# Varying a minibinder against the SRCR domain of human lysyl oxidase homolog 4

Our target was an SRCR domain of human lysyl oxidase homolog 4.

Target sequence: VRLAGGRIPEEGLLEVQVEVNGVPRWGSVCSENWGLTEAMVACRQLGLGFAIHAYKETWFWSGTPRAQEVVMSGVRCSGTELALQQCQRHGPVHCSHGGGRFLAGVSCM

Starting binder: GRHRRYHRARIRAIRFLAPDPPIYFVELEDLDTGRFHRLIAIIYDDRLYLFDEKGRMVELDDEDARRELFDFRQ

Structure prediction before any mutation:
């Protein structure tokens, strides 16, 4: 996992790596149902402490994520996970708005 | 150390952060050292999970402190 487009290293849009047919791919996370619980897991995975905010729209960011493909959607965590890839998620990616400005971001502390 | 364990502790602050599962910000006083620690507490499947600022899972043995966190859940 990594952050892009933030003003400081502790915030930005999420980019995650998943396997597709055995091949690792970087991509974005659809922000539908994205909340603080999921952001806590993301910040933990990043090694950046606790989550302060879970962002559902990209209009606060100055740049475009390097990886534009949406690779995770419907992410639902218990909050106890060590990585976002361990949370429940849609089998096939399904993002109602096709991603666009509705990509997941975090602010960590 | 390699893992953090708090044997005698007092809860100094609890702040609700998220539901389902309940997540709290906790300020914990370690009564053996007198130091304060910032943690998040998650109650999931009737178990208490605590994480420090570096994302490491920590343990809380103090029975009264544990009960206070469970009771705050409502």
């Amino acid at each position: 996992v990594r952050l892009a487009g933030g003003r400081i290293p502790e915030e930005g849009l999420l980019e995650v790596q998943v396997e597709v047919n055995g091949v690792p791919r970087w991509g974005s996370v659809c922000s539908e149902n994205w909340g603080l619980t999921e952001a806590m897991v993301a910040c933990r995975q990043l090694g950046l402490g606790f989550a302060i905010h879970a962002y559902k729209e990209t209009w606060f960011w100055s740049g475009t994520p390097r990886a534009q493909e949406v690779v995770m959607s419907g992410v639902r965590c218990s909050g106890t996970e060590l990585a976002l890839q361990q949370c429940q998620r849609h089998g096939p990616v399904h993002c109602s708005h096709g991603g666009g400005r509705f990509l997941a971001g975090v602010s960590c502390m | 150390g390699r893992h953090r364990r708090y044997h005698r502790a007092r809860i100094r602050a609890i702040r609700f952060l998220a539901p389902d599962p309940p997540i709290y910000f906790v300020e914990l006083e370690d009564l053996d050292t007198g130091r304060f620690h910032r943690l998040i507490a998650i109650i999931y499947d009737d178990r208490l999970y605590l994480f420090d600022e570096k994302g490491r899972m920590v343990e809380l043995d103090d029975e009264d402190a544990r009960r206070e966190l469970f009771d705050f859940r409502q």

Every structure here was modelled, and every binding outcome is a prediction from those models rather than a measurement.

## 1. Binder positions 21, 25, 40 and 53

Let's begin with Pro21 to Leu, Phe25 to Leu, Ile40 to Ala and Glu53 to Ala: against the starting design, predicted binding was far stronger. Loop residue 21 moved from the target's Ser78 to Leu36. The other three all shrank yet still touched the target's Phe50, and Ala53 added a backbone-to-backbone hydrogen bond with its Gly49. The binder's Ile23, Arg38 and Phe51 also picked up the target's Met40, Phe50 and Leu82, respectively.

Smaller side chains may have let the binder settle closer around the target's Phe50, though we couldn't credit any one substitution. This variant became the parent, our best design so far.

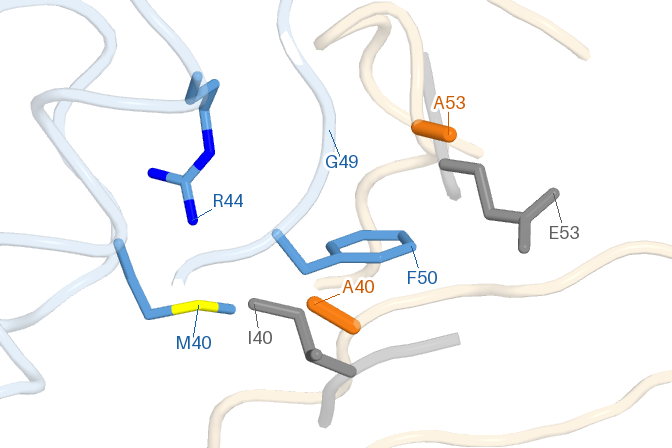
Glu53 to Ala and Ile40 to Ala near the target's Met40, Arg44, Gly49 and Phe50, with old side chains gray, new ones orange and target residues blue. These views use one predicted model apiece and draw its polar contacts as dashes; the text goes by what most predictions agree on, which may be fewer bonds.

## 2. Binder position 23

Ile23 to Tyr was classed as sharply reducing predicted affinity. From the second strand, isoleucine had rested against the target's helical Thr37 and Met40. Tyrosine kept Met40 and hydrogen-bonded to the backbone of the target's Ala51, but lost Thr37. Apparently the new bond couldn't make up for a poorer fit against the helix, and we kept isoleucine.

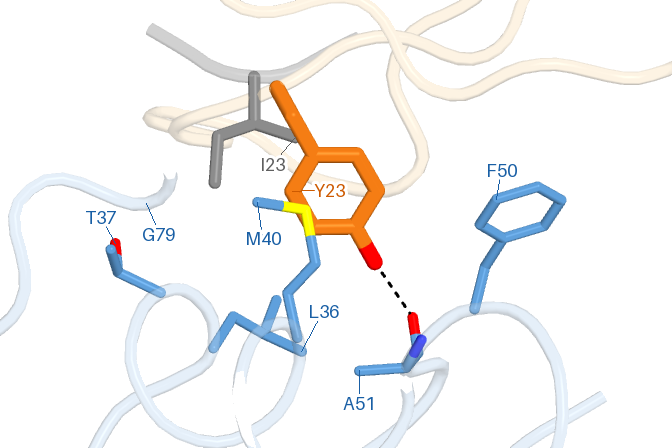
Ile23 to Tyr beside the target's Thr37, Met40 and Ala51.

## 3. Binder positions 23 and 42

Ile23 to Arg with Ile42 to Glu was expected to weaken the complex greatly. The isoleucines had covered the target's Thr37, Met40 and Thr80, while the variant could not be docked reliably. Burying charge on uncharged surfaces is costly, which may explain the loss. The parent stood.

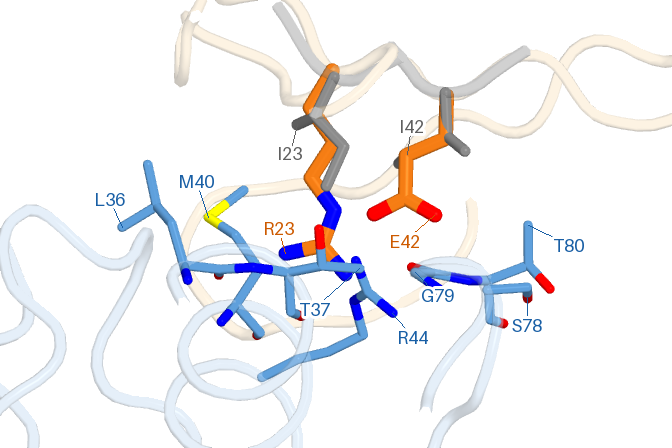
Ile23 to Arg and Ile42 to Glu, overlaid on the parent's pose, near the target's Thr37, Met40 and Thr80.

## 4. Binder positions 44 and 57

For Tyr44 to His with Met57 to Gln, the model returned improved binding. On the third strand, the smaller ring kept tyrosine's contacts with the target's Ser78 and Thr80, and the neighboring Ile42 regained an earlier contact with the target's Gly79. Loop residue 57 had no lasting contact in either form. Histidine may suit this small, polar patch, but the two substitutions were never separated. Both went into the new parent.

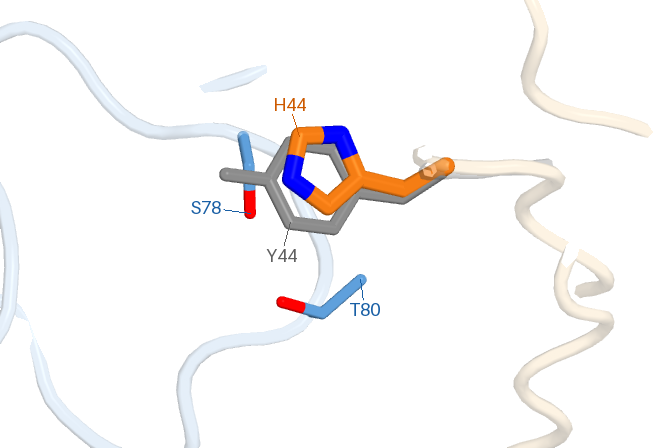
Tyr44 to His beside the target's Ser78 and Thr80.

## 5. Binder positions 38 and 55

Next came Arg38 to Pro with Gly55 to Asn, predicted to bind far more weakly than the parent. Where glycine had only grazed the target, Asn55 hydrogen-bonded to its Arg44 and to the backbone of its Met40 and Gly49. But the binder's Arg38 had lain against the target's Phe50 and hydrogen-bonded to the Met109 backbone, and proline did neither. The binder's Leu17, Leu25 and His44 lost contacts too. Proline fits strands poorly and may have distorted this one. We kept neither substitution.

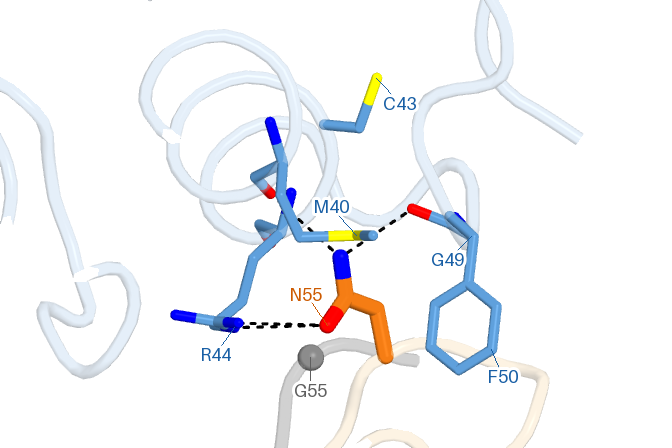
Gly55 to Asn among the target's Met40, Arg44, Gly49 and Phe50.

## 6. Binder positions 38 and 51

Arg38 to Ile with Phe51 to Trp fell into the strongly affinity-reducing class of predictions. From the fourth strand, the binder's Phe51 had met the target's Arg44, Thr80 and Leu82. The variant's placement was uncertain, so we could only infer that tryptophan was too bulky or that arginine's hydrogen bond was missed. The parent stayed.

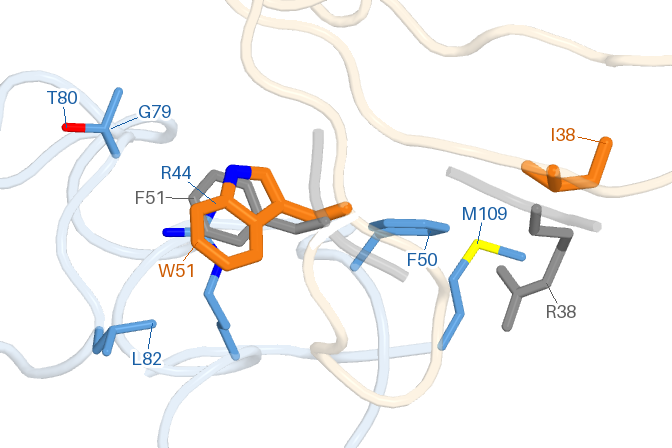
Phe51 to Trp and Arg38 to Ile near the target's Arg44, Phe50, Thr80, Leu82 and Met109.

## 7. Binder positions 53 and 54

Ala53 to Phe with Lys54 to Asp was expected to leave a much weaker complex. Phe53 touched the target's Gly49, Phe50 and Met109, but alanine's backbone hydrogen bond disappeared, along with the contacts of the binder's Arg38. Asp54 also lost lysine's faint touch on the target's Arg44 and Gly47. The new ring may have crowded out the arginine, and the pair was dropped.

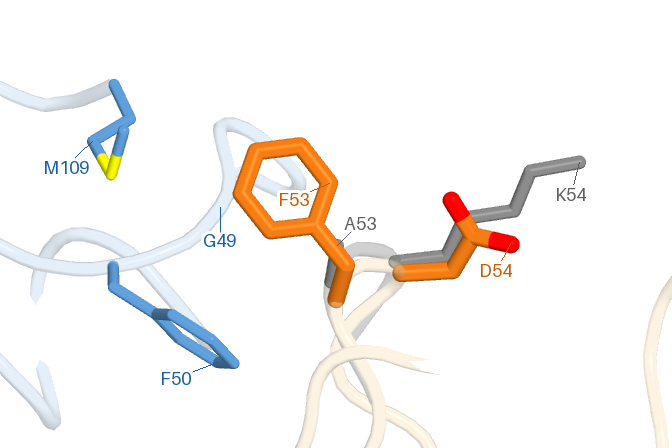
Ala53 to Phe and Lys54 to Asp near the target's Gly49, Phe50 and Met109.

## 8. Binder positions 38 and 53

With Arg38 to Phe and Ala53 to Ile, the model gave severely impaired binding. Here Ile53 preserved the backbone bond to the target's Gly49, so that bond was evidently not enough. Phe38 merely brushed the target's Phe50 and offered no side-chain donor for Met109, while the binder's Phe51 let go of the target's Leu82. The parent was retained.

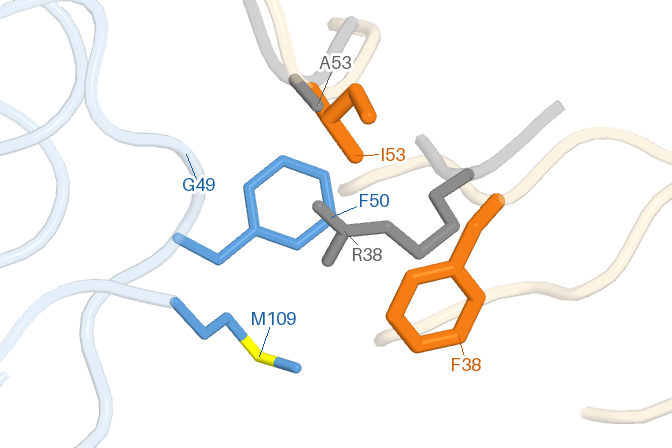
Ala53 to Ile and Arg38 to Phe near the target's Gly49, Phe50 and Met109.

## 9. Binder position 49

Tyr49 to His, set against the parent, was about equivalent in predicted binding. Either ring reached the target's Thr80 from the fourth strand, which suggested that tyrosine's hydroxyl mattered little. With nothing gained, tyrosine stayed.

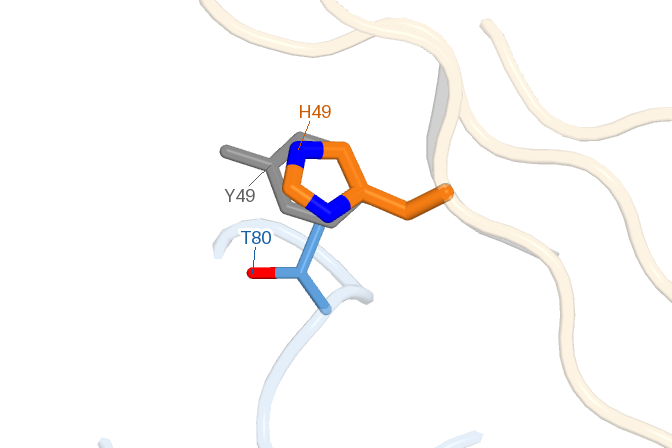
Tyr49 to His beside the target's Thr80.

## 10. Binder positions 44 and 55

His44 to Thr with Gly55 to Leu was classed as a large loss of predicted affinity, and no dependable arrangement emerged. Threonine may have been too short to span the target's Ser78 and Thr80 as histidine had. Alternatively, the binder's loop may have needed glycine's flexibility where it skimmed the target's Arg44 and Leu82. Neither substitution went forward.

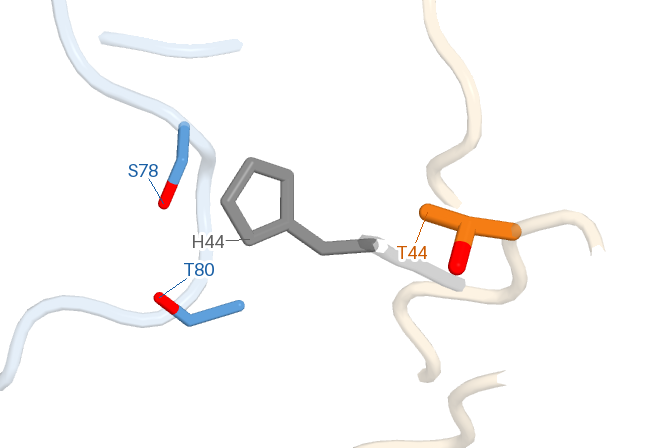
His44 to Thr, overlaid on the parent's pose, beside the target's Ser78 and Thr80.

## 11. Binder positions 40, 42, 49 and 51

Ala40 to Val, Ile42 to Ser, Tyr49 to Lys and Phe51 to Tyr were together expected to weaken the complex substantially. In the parent, Ala40 had touched the target's Phe50, and the other three had converged on its Thr80. The model couldn't place this variant with confidence. Making that cluster more polar plausibly hurt, but we couldn't isolate a cause, and the parent remained.

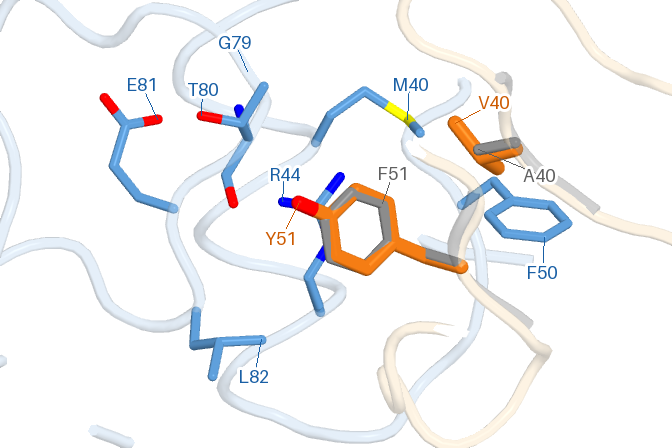
Phe51 to Tyr and Ala40 to Val, overlaid on the parent's pose, near the target's Arg44, Phe50, Thr80 and Leu82.

## 12. Binder position 73

For Arg73 to His, the model reported better binding. This residue sat in the binder's helix near the C-terminus, and neither side chain made lasting contact with the target. The contacts didn't explain the gain, but the variant became our parent.

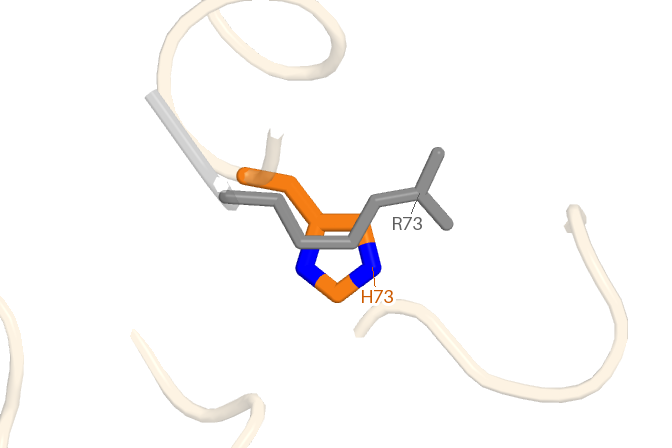
Arg73 to His, with no target residue near enough to draw.

## 13. Binder position 39

Leu39 to Phe gave far weaker predicted binding than the parent. Both side chains only glanced off the target's Phe50, so look at the neighbors on the third strand: Ala40 gained the target's Met40, while Arg38 lost its hydrogen bond to the target's Met109. The ring may have shifted the strand. We kept leucine.

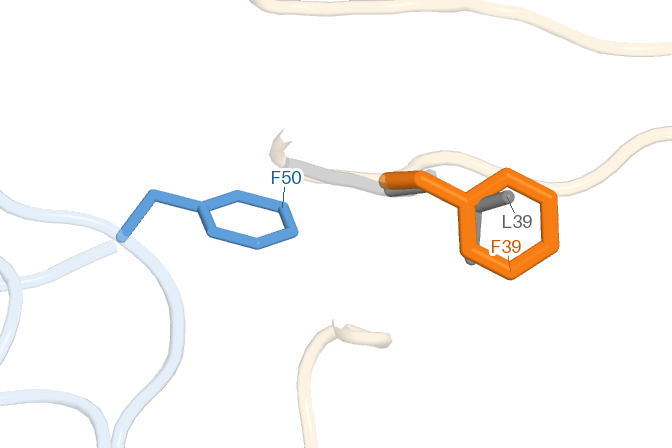
Leu39 to Phe near the target's Phe50.

## 14. Binder positions 51 and 53

Phe51 to Leu with Ala53 to His was predicted to be strongly affinity-reducing, with no trustworthy binding position. Leucine may have filled the space by the target's Arg44, Thr80 and Leu82 less well, or histidine may have been too large beside its Gly49 and Phe50. The parent was unchanged.

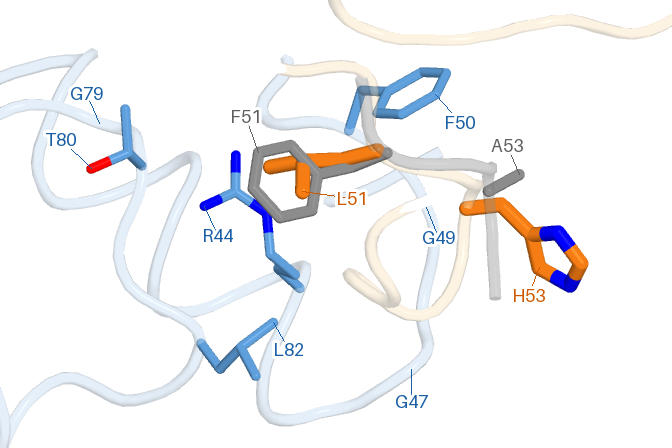
Phe51 to Leu and Ala53 to His, overlaid on the parent's pose, near the target's Arg44, Gly49, Phe50, Thr80 and Leu82.

## 15. Binder positions 21, 23, 49 and 52

Leu21 to Thr, Ile23 to Leu, Tyr49 to Phe and Asp52 to Leu were expected to weaken the complex considerably. In the parent, Ile23 and Tyr49 had met the target's Thr37 and Thr80, while loop residues Leu21 and Asp52 had touched the target only lightly. Without a credible docked structure, we couldn't tell whether packing or loop shape had suffered. All four were set aside.

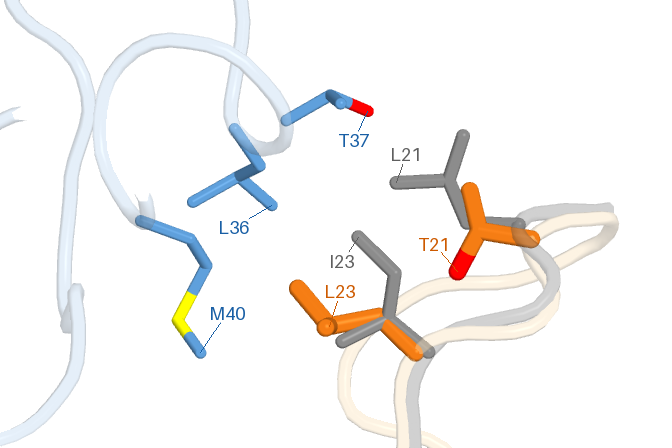
Ile23 to Leu and Leu21 to Thr, overlaid on the parent's pose, near the target's Leu36, Thr37 and Met40.

## 16. Binder position 59

For Glu59 to Val, modelled binding was essentially unaltered. Neither residue engaged the target steadily from this loop, which probably explained why removing the charge mattered so little. Glutamate stayed.

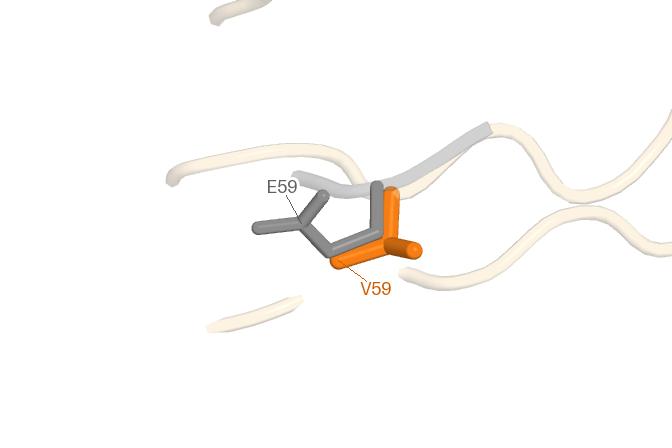
Glu59 to Val, with no target residue within drawing range.

## What the predictions favored

The best design was variant 12, carrying Pro21 to Leu, Phe25 to Leu, Ile40 to Ala, Tyr44 to His, Glu53 to Ala, Met57 to Gln and Arg73 to His. It had a confidently modelled interface and was predicted to bind far better than the start.

Final binder: GRHRRYHRARIRAIRFLAPDLPIYLVELEDLDTGRFHRLAAIIHDDRLYLFDAKGRQVELDDEDARRELFDFHQ

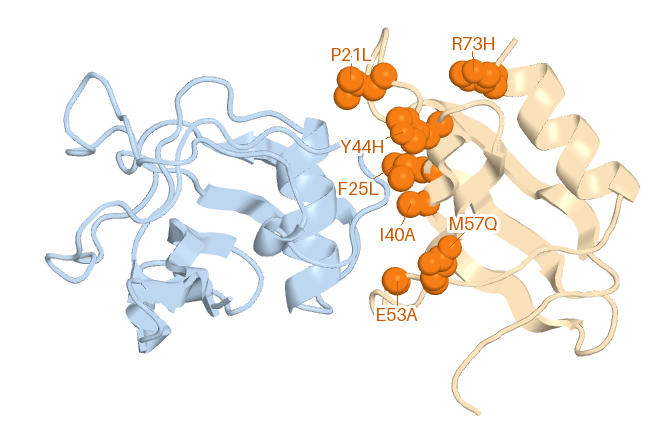
The final complex, with the target pale blue, the binder pale orange and side chains differing from the start as orange spheres.

So what did this target want? Around its Phe50, the predictions favored modest nonpolar side chains: the binder's Leu25, Ala40 and Ala53, the last bonding through its backbone to the target's Gly49. Beside them, they favored the long, hydrogen-bonding Arg38, which reached the target's Met109 backbone.

Against the target's Leu36, Thr37 and Met40, they favored the binder's aliphatic Leu17 and Ile23. Along the target's Ser78 to Thr80 loop, they favored the binder's nonpolar Ile42, His44 and a tyrosine or histidine ring at 49, with Phe51 bridging to the target's Arg44 and Leu82.

The clearest things to avoid in the binder were tyrosine at 23 and phenylalanine at 39, each costly on its own. With less certainty, since these came in combinations, the predictions disfavored charge at 23 or 42, anything larger than alanine at 53, and replacing Arg38, Phe51 or Gly55.